# Mutational analysis of a nanobody designed against a nucleoplasmin-like domain

The target is a nucleoplasmin-like domain-containing protein from Nyssaceae.

Target sequence: MVFWGMEVQPGELSVCPMIRRGAKIYITQATLGDGPTEEKCILLCAGGRLRTPPIFLCSLPAGRKDSCPLNLEIDDEVIFSVAGERSIHISGFVRE

Starting nanobody (VHH, numbered sequentially along the chain): QVQLQESGGGLVQPGGSLRLSCAASGTNFKYSAMGWYRQAPGKERELVASIINDRRPWYAESVEGRFTISRDNVKNTLYLQMNSLKPEDTAMYYCRDYLYDSWGQGTQVTVSS

Modelled complex:
Amino acid sequence: MVFWGMEVQPGELSVCPMIRRGAKIYITQATLGDGPTEEKCILLCAGGRLRTPPIFLCSLPAGRKDSCPLNLEIDDEVIFSVAGERSIHISGFVRE
Amino acid sequence: QVQLQESGGGLVQPGGSLRLSCAASGTNFKYSAMGWYRQAPGKERELVASIINDRRPWYAESVEGRFTISRDNVKNTLYLQMNSLKPEDTAMYYCRDYLYDSWGQGTQVTVSS
């Protein structure tokens, strides 16, 4: 297993990269990035082969809940995004 | 306080077009994610289209190719252009701001011959 992480910027679409054939990304945590402490941020995921509608993965009210656990297995080109003014760091590992 | 107000609904014949607007106030609109939902009589509210910014909107299969979601960050307004309307598109249409978990009051769209 190898560490993997991505910073999802507010107001941008972050395409989860395909690492290589046969590898999967396991996302285990979302952590609120730096910025104003009053704003809630929401991590969303959409797209891929199944054309998944936007799904709320985690709601992070700054200063009250700055991280949340995730249990995502990604073997597809999905899109992450943030509603709110701060970035969200998503992290986990890659496994063959 | 976030307030959302829809407009542009009405009665239209099959094959016709309508443009819905959702004016937002009290929101950090530029950084918000928004969507259009609809609820037909006797059915659950369903997501029709959503947009996180002005890139890569999502559409339900039943409206893809016919409906277009867009937003104007200067006017703080969300739009839904509805073309080639069908009777099954008849519903109350609601806009939603995901960041603030807020809903509009809805605008009725009726498609009948």

All structures and binding changes described here are computed predictions, not laboratory measurements.

## 1. S50->T and R56->H

The binder's CDR2 mutations S50->T and R56->H give a predicted gain over the starting design. Both positions keep their partners: T50 rests on target P54, and H56 on target L13 and I79. A compact ring may suit that nonpolar pair better than a long, charged arginine, but the contacts do not show which mutation helps. This candidate becomes the reference.

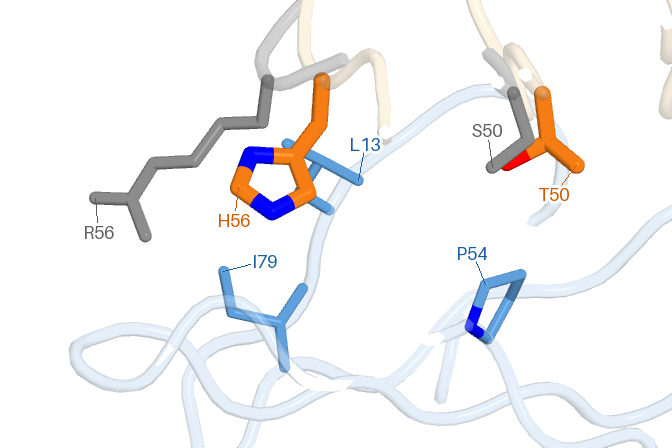
R56->H and S50->T, with old side chains in gray, new ones in orange, and target L13, P54 and I79 in blue. In every panel, a dashed line is a polar contact in that particular model; the text goes by what most predictions agree on, which may be fewer bonds.

## 2. T50->S and H56->Y

With T50->S and H56->Y, predicted affinity is essentially unchanged. Serine still meets target P54, and tyrosine covers target L13 and I79 as histidine does. Position 56 appears to accept either ring, and threonine's methyl group is dispensable in this pairing. The reference is retained.

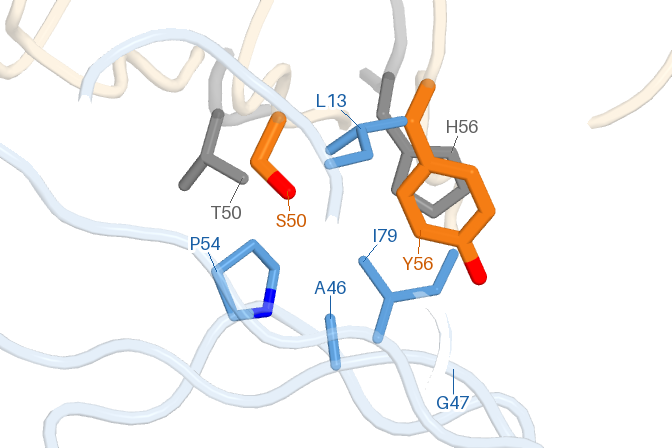
H56->Y and T50->S beside target L13, P54 and I79.

## 3. A33->P and L99->F

Combining A33->P in CDR1 with L99->F in CDR3 leaves the ranking about level. Where alanine only grazes target A83, proline lies against both L44 and A83. F99 preserves the backbone hydrogen bond to target K40 and the packing on K40, A83 and G84, and also reaches I42. The added nonpolar contact brings no evident benefit, and neither mutation is kept.

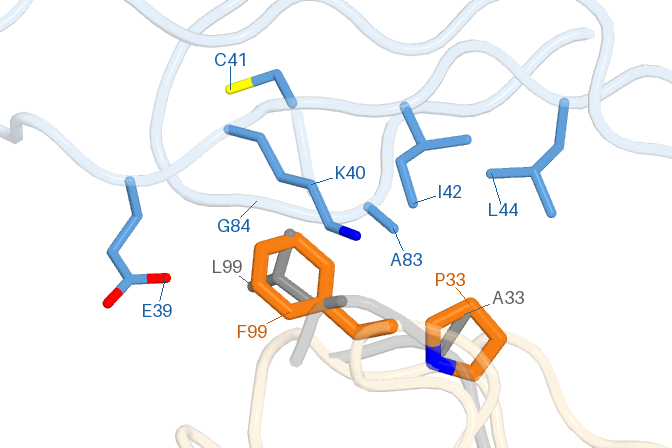
L99->F and A33->P with target K40, I42, L44, A83 and G84.

## 4. T50->S and L99->V

The candidate carrying T50->S and L99->V ranks worse than the reference. It cannot be placed reliably on the target, so its contacts are unknown. Because S50 is tolerated in candidate 2, valine is the likelier cause, perhaps being too short to span target K40, A83 and G84 as leucine does.

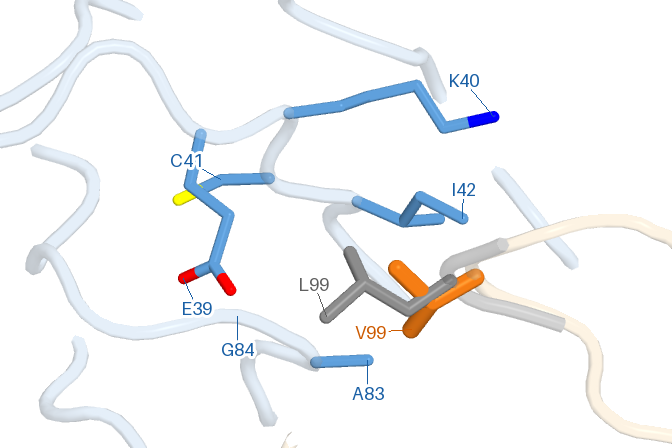
L99->V near target K40, I42, A83 and G84.

## 5. H56->T and L99->F

A predicted loss follows H56->T and L99->F, and the binding mode becomes uncertain. F99 is accommodated in candidate 3, which points tentatively to position 56. A small, polar threonine may be a poor substitute for a ring lying across target L13 and I79.

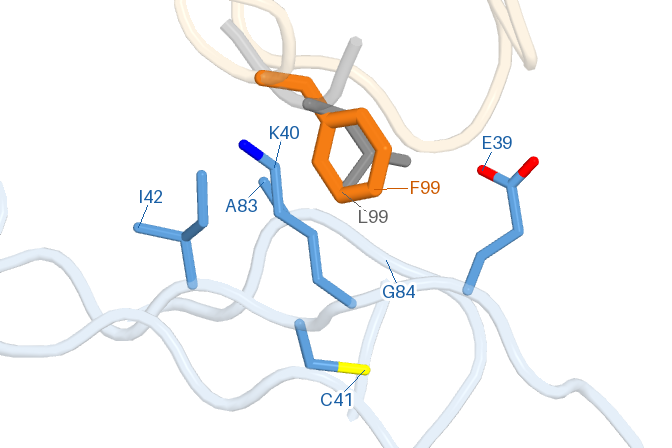
L99->F alongside target K40, I42, A83 and G84.

## 6. N28->D and I52->V

Predicted affinity is far lower with N28->D in CDR1 and I52->V in CDR2. In the reference, N28 hydrogen-bonds to target E85 and I52 sits against target S81. Aspartate would bring a negative charge up to that glutamate, while valine would offer less packing surface. Either could contribute, and there is no dependable model of the complex to distinguish them.

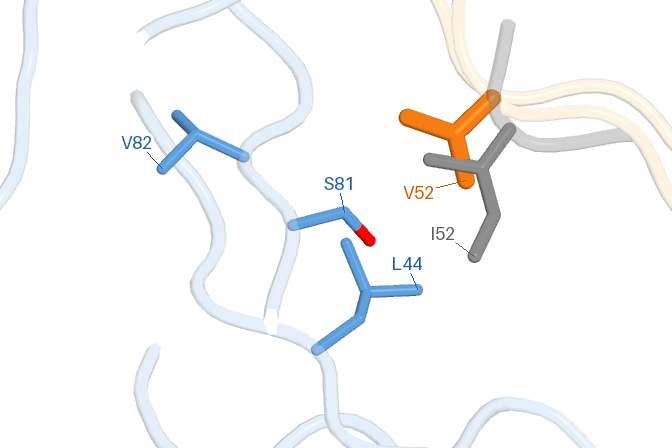
I52->V with target L44, S81 and V82.

## 7. Y31->L and Y98->L

Together, Y31->L in CDR1 and Y98->L in CDR3 produce a predicted loss. The reference's Y31 lies over target P10, G84 and E85 and forms a main-chain hydrogen bond with G84, while Y98 meets target F56. Leucine may not reproduce these broad aromatic contacts, although the candidate's placement is too uncertain to tell.

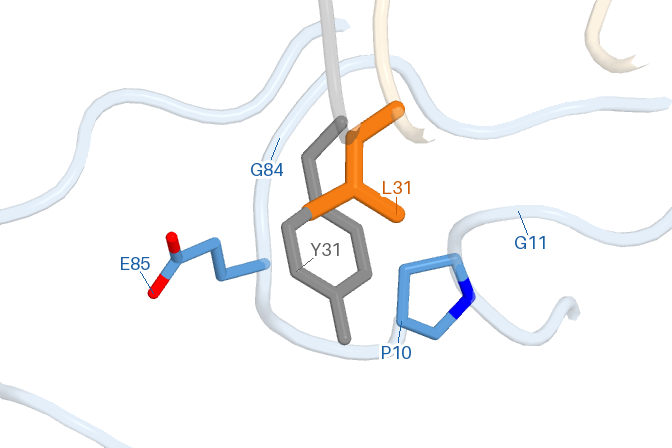
Y31->L beside target P10, G11, G84 and E85.

## 8. I52->L and D54->S

The CDR2 pair I52->L and D54->S ranks better than the reference. L52 retains target S81 and also reaches P54. Binder S54 settles against target E12 and L13, where aspartate has no stable contact, and binder N53 gains a hydrogen bond to the backbone of target V82. Leucine's different branching and the removal of a negative charge near E12 are both plausible contributors. This candidate becomes the reference.

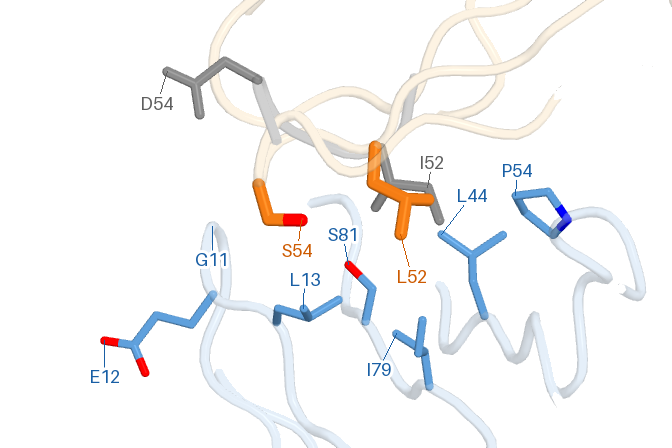
I52->L and D54->S with target E12, L13, P54 and S81.

## 9. Y31->N and L52->I

Introducing Y31->N and L52->I causes a large predicted loss, with no well-defined binding mode. Asparagine removes the ring that covers target G84 and E85, and isoleucine may give up the contact with target P54. Since earlier references dock with I52, the missing tyrosine is the stronger suspect.

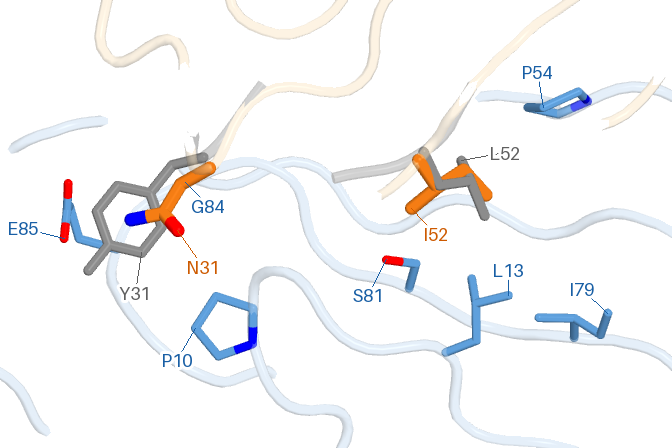
Y31->N and L52->I near target P54, S81, G84 and E85.

## 10. Y31->I and Y98->W

With Y31->I and Y98->W, the candidate ranks far worse. Its orientation on the target is unresolved. A branched isoleucine may fit poorly over target G84 and E85, or the bulkier tryptophan may disturb packing at target F56; the two effects cannot be separated.

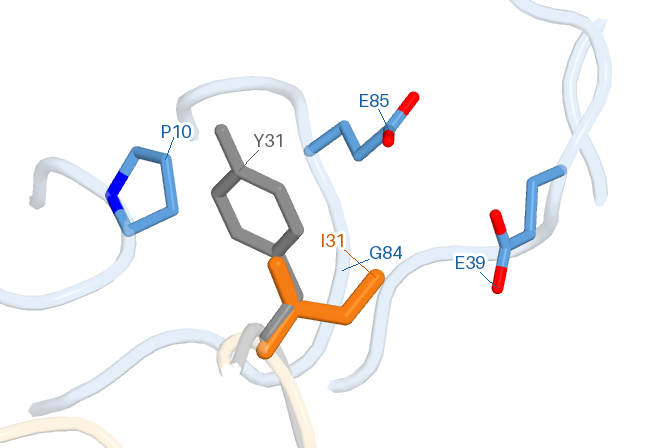
Y31->I with target P10, E39, G84 and E85.

## 11. H56->I and L99->V

Predicted affinity is lower after H56->I and L99->V. I56 still contacts target L13 and I79, but V99 keeps only target A83 and G84, losing I42 and both the packing and the hydrogen bond at K40. This fits the idea that valine is too short here.

Contacts also shift elsewhere. Binder Y31, L52 and Y100 pick up target G11, L44 and E39, respectively, while binder T50, L52 and S54 lose target P54, S81 and E12. The reference is unchanged.

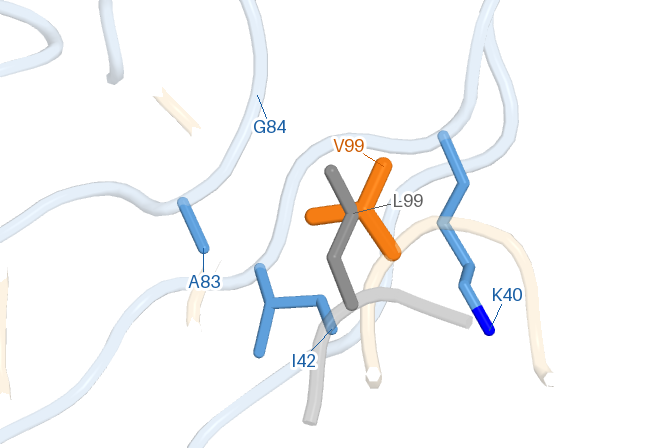
L99->V beside target K40, I42, A83 and G84.

## 12. N53->S and Y100->T

N53->S in CDR2 and Y100->T in CDR3 yield a large predicted gain. N53 hydrogen-bonds to target S81 and the V82 backbone, whereas the shorter serine bonds to the backbone of target G11. Y100 only brushes target E39, and threonine makes no lasting contact. The new bond may seat CDR2 better against the G11 loop, or dropping a bulky, little-used ring may relieve CDR3, but neither mutation is tested alone. Both enter the reference.

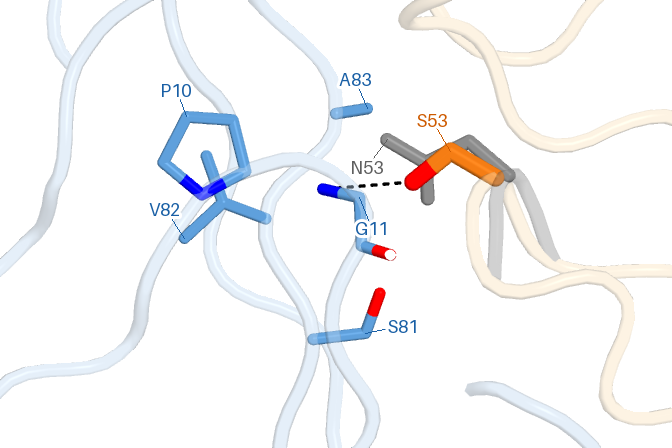
N53->S with target G11, S81 and V82.

## 13. L52->K and L99->N

The combination of L52->K and L99->N ranks far worse, and the binder adopts a different pose. K52 leaves target P54 and S81 for E12 and S14, hydrogen-bonding to the latter. N99 contacts target L13 instead of I42, A83 and G84, and the bond to K40 is gone. Replacing both leucines with polar residues probably removes packing that holds the reference orientation.

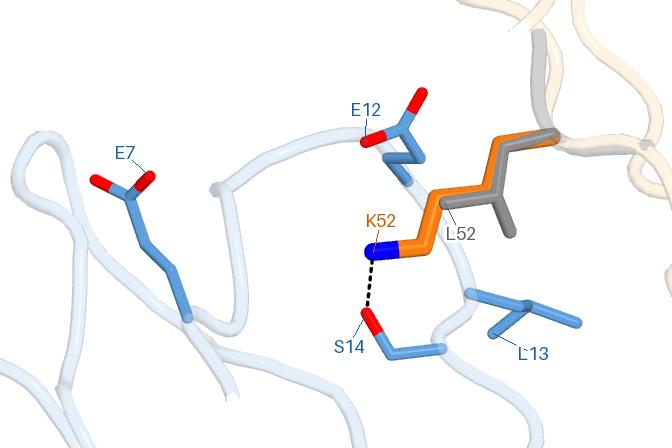
L52->K near target E12, L13 and S14, with the reference binder superposed on the candidate's pose.

## 14. W58->L and L99->Y

A large predicted loss accompanies W58->L in CDR2 and L99->Y, and no reliable complex emerges. In the reference, W58 spreads across target T52, P53 and P54 and hydrogen-bonds to the R51 backbone. Leucine has neither the indole's area nor its hydrogen-bond donor. Tyrosine at 99 could also contribute by bringing a hydroxyl to the nonpolar patch around target I42.

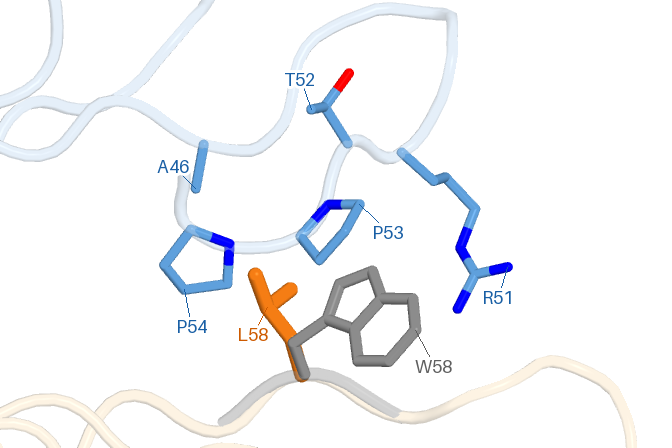
W58->L near target R51, T52, P53 and P54, with the candidate superposed on the reference pose.

## 15. Y31->W and L99->E

Y31->W and L99->E lower predicted affinity sharply. W31 preserves tyrosine's contacts, including the main-chain bond to target G84, and adds target G11. E99 loses leucine's packing and backbone bond, and places a carboxylate near target E39. That loss, together with charge repulsion, is the likelier explanation, although W31 is not shown to be harmless.

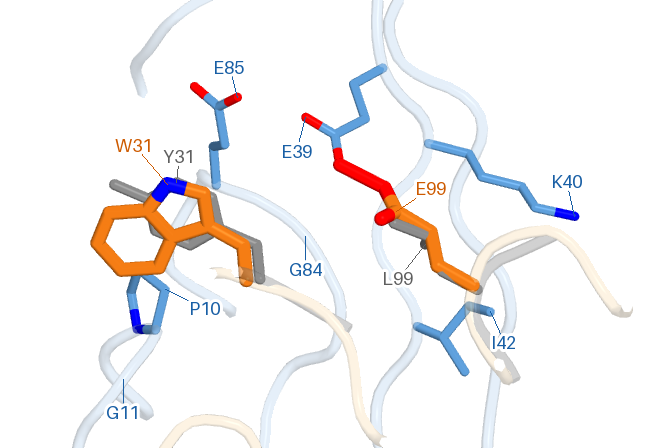
Y31->W and L99->E with target P10, G11, E39, K40, G84 and E85.

## 16. Y98->W and L99->H

The CDR3 pair Y98->W and L99->H ranks far worse than the reference. W98 extends from target F56 to L44 and P54. H99 keeps leucine's contacts, adds target E39 and makes a further hydrogen bond to the K40 backbone. These contacts do not explain the loss, though partly burying a polar imidazole or accommodating a larger indole may carry a cost.

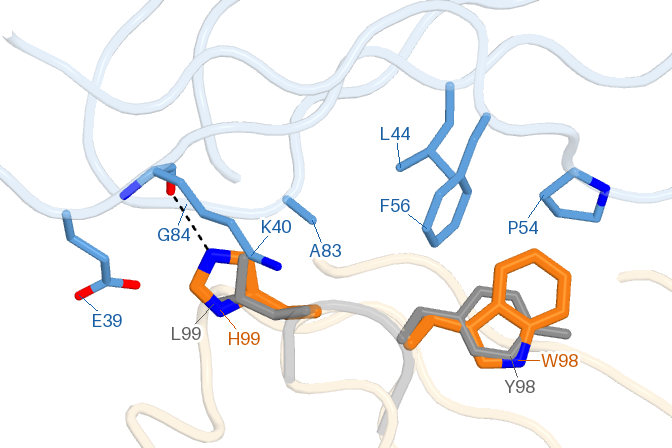
L99->H and Y98->W beside target E39, K40, L44, P54 and F56.

## 17. Y31->H and T50->Y

For Y31->H with T50->Y, predicted affinity is much lower, and the binder has no trustworthy placement. Histidine offers a smaller, more polar ring to target P10, G84 and E85. Tyrosine may crowd target P54, where serine and threonine both fit. Neither mutation is carried forward.

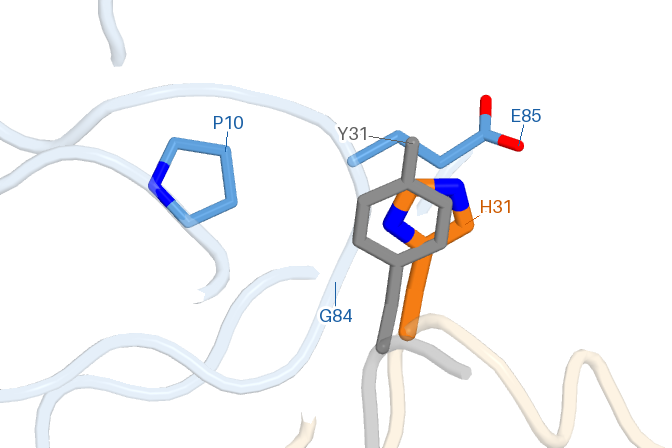
Y31->H with target P10, G84 and E85.

## Final design

Candidate 12 is the best overall. It carries S50->T, I52->L, N53->S, D54->S, R56->H and Y100->T, ranks far better than the starting nanobody, and has a confidently predicted interface.

Final sequence: QVQLQESGGGLVQPGGSLRLSCAASGTNFKYSAMGWYRQAPGKERELVATILSSRHPWYAESVEGRFTISRDNVKNTLYLQMNSLKPEDTAMYYCRDYLTDSWGQGTQVTVSS

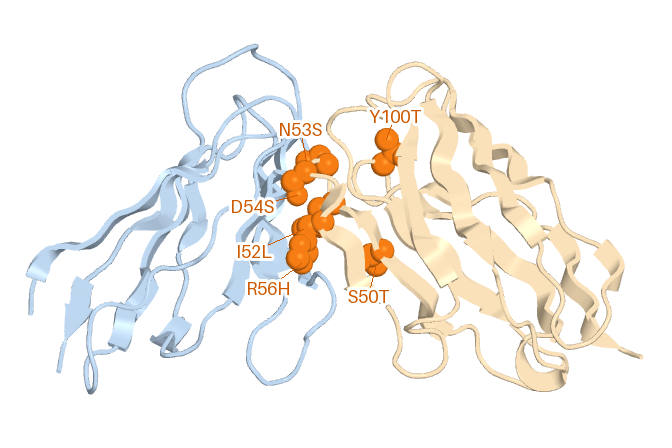
The final complex, with the target in pale blue, the binder in pale orange and the side chains that differ from the start as orange spheres.

## What the target wants from a binder

In CDR2, which changes in every improved candidate, the predictions favor a small residue at 50 and leucine at 52 against target P54. They also favor serines at 53 and 54 along the target loop G11 to L13, and histidine or tyrosine at 56 over target L13 and I79. In CDR3, T100 accompanies a large gain without steady target contact. All these preferences are inferred from paired mutations.

The rest of the modelled interface rests largely on original residues. Binder Y31 covers target P10, G84 and E85, binder W58 spans target R51 to P54, and binder Y98 meets target F56. Position 99 favors a sizeable nonpolar side chain, leucine or possibly phenylalanine, against target I42, A83 and G84, with its backbone bonded to K40. Polar support comes from binder N28, which hydrogen-bonds to target E39 and E85, and from the binder's Y59 backbone and E64 carboxylate, which hold target R51.

The predictions argue against acidic residues near target E12, E39 or E85, valine or polar residues at binder position 99, lysine at 52, bulk at 50, and removal of the aromatic rings at 31, 56, 58 and 98. Extra contacts alone do not ensure higher predicted affinity; the favored side chains appear to match the size and polarity of the surface they cover.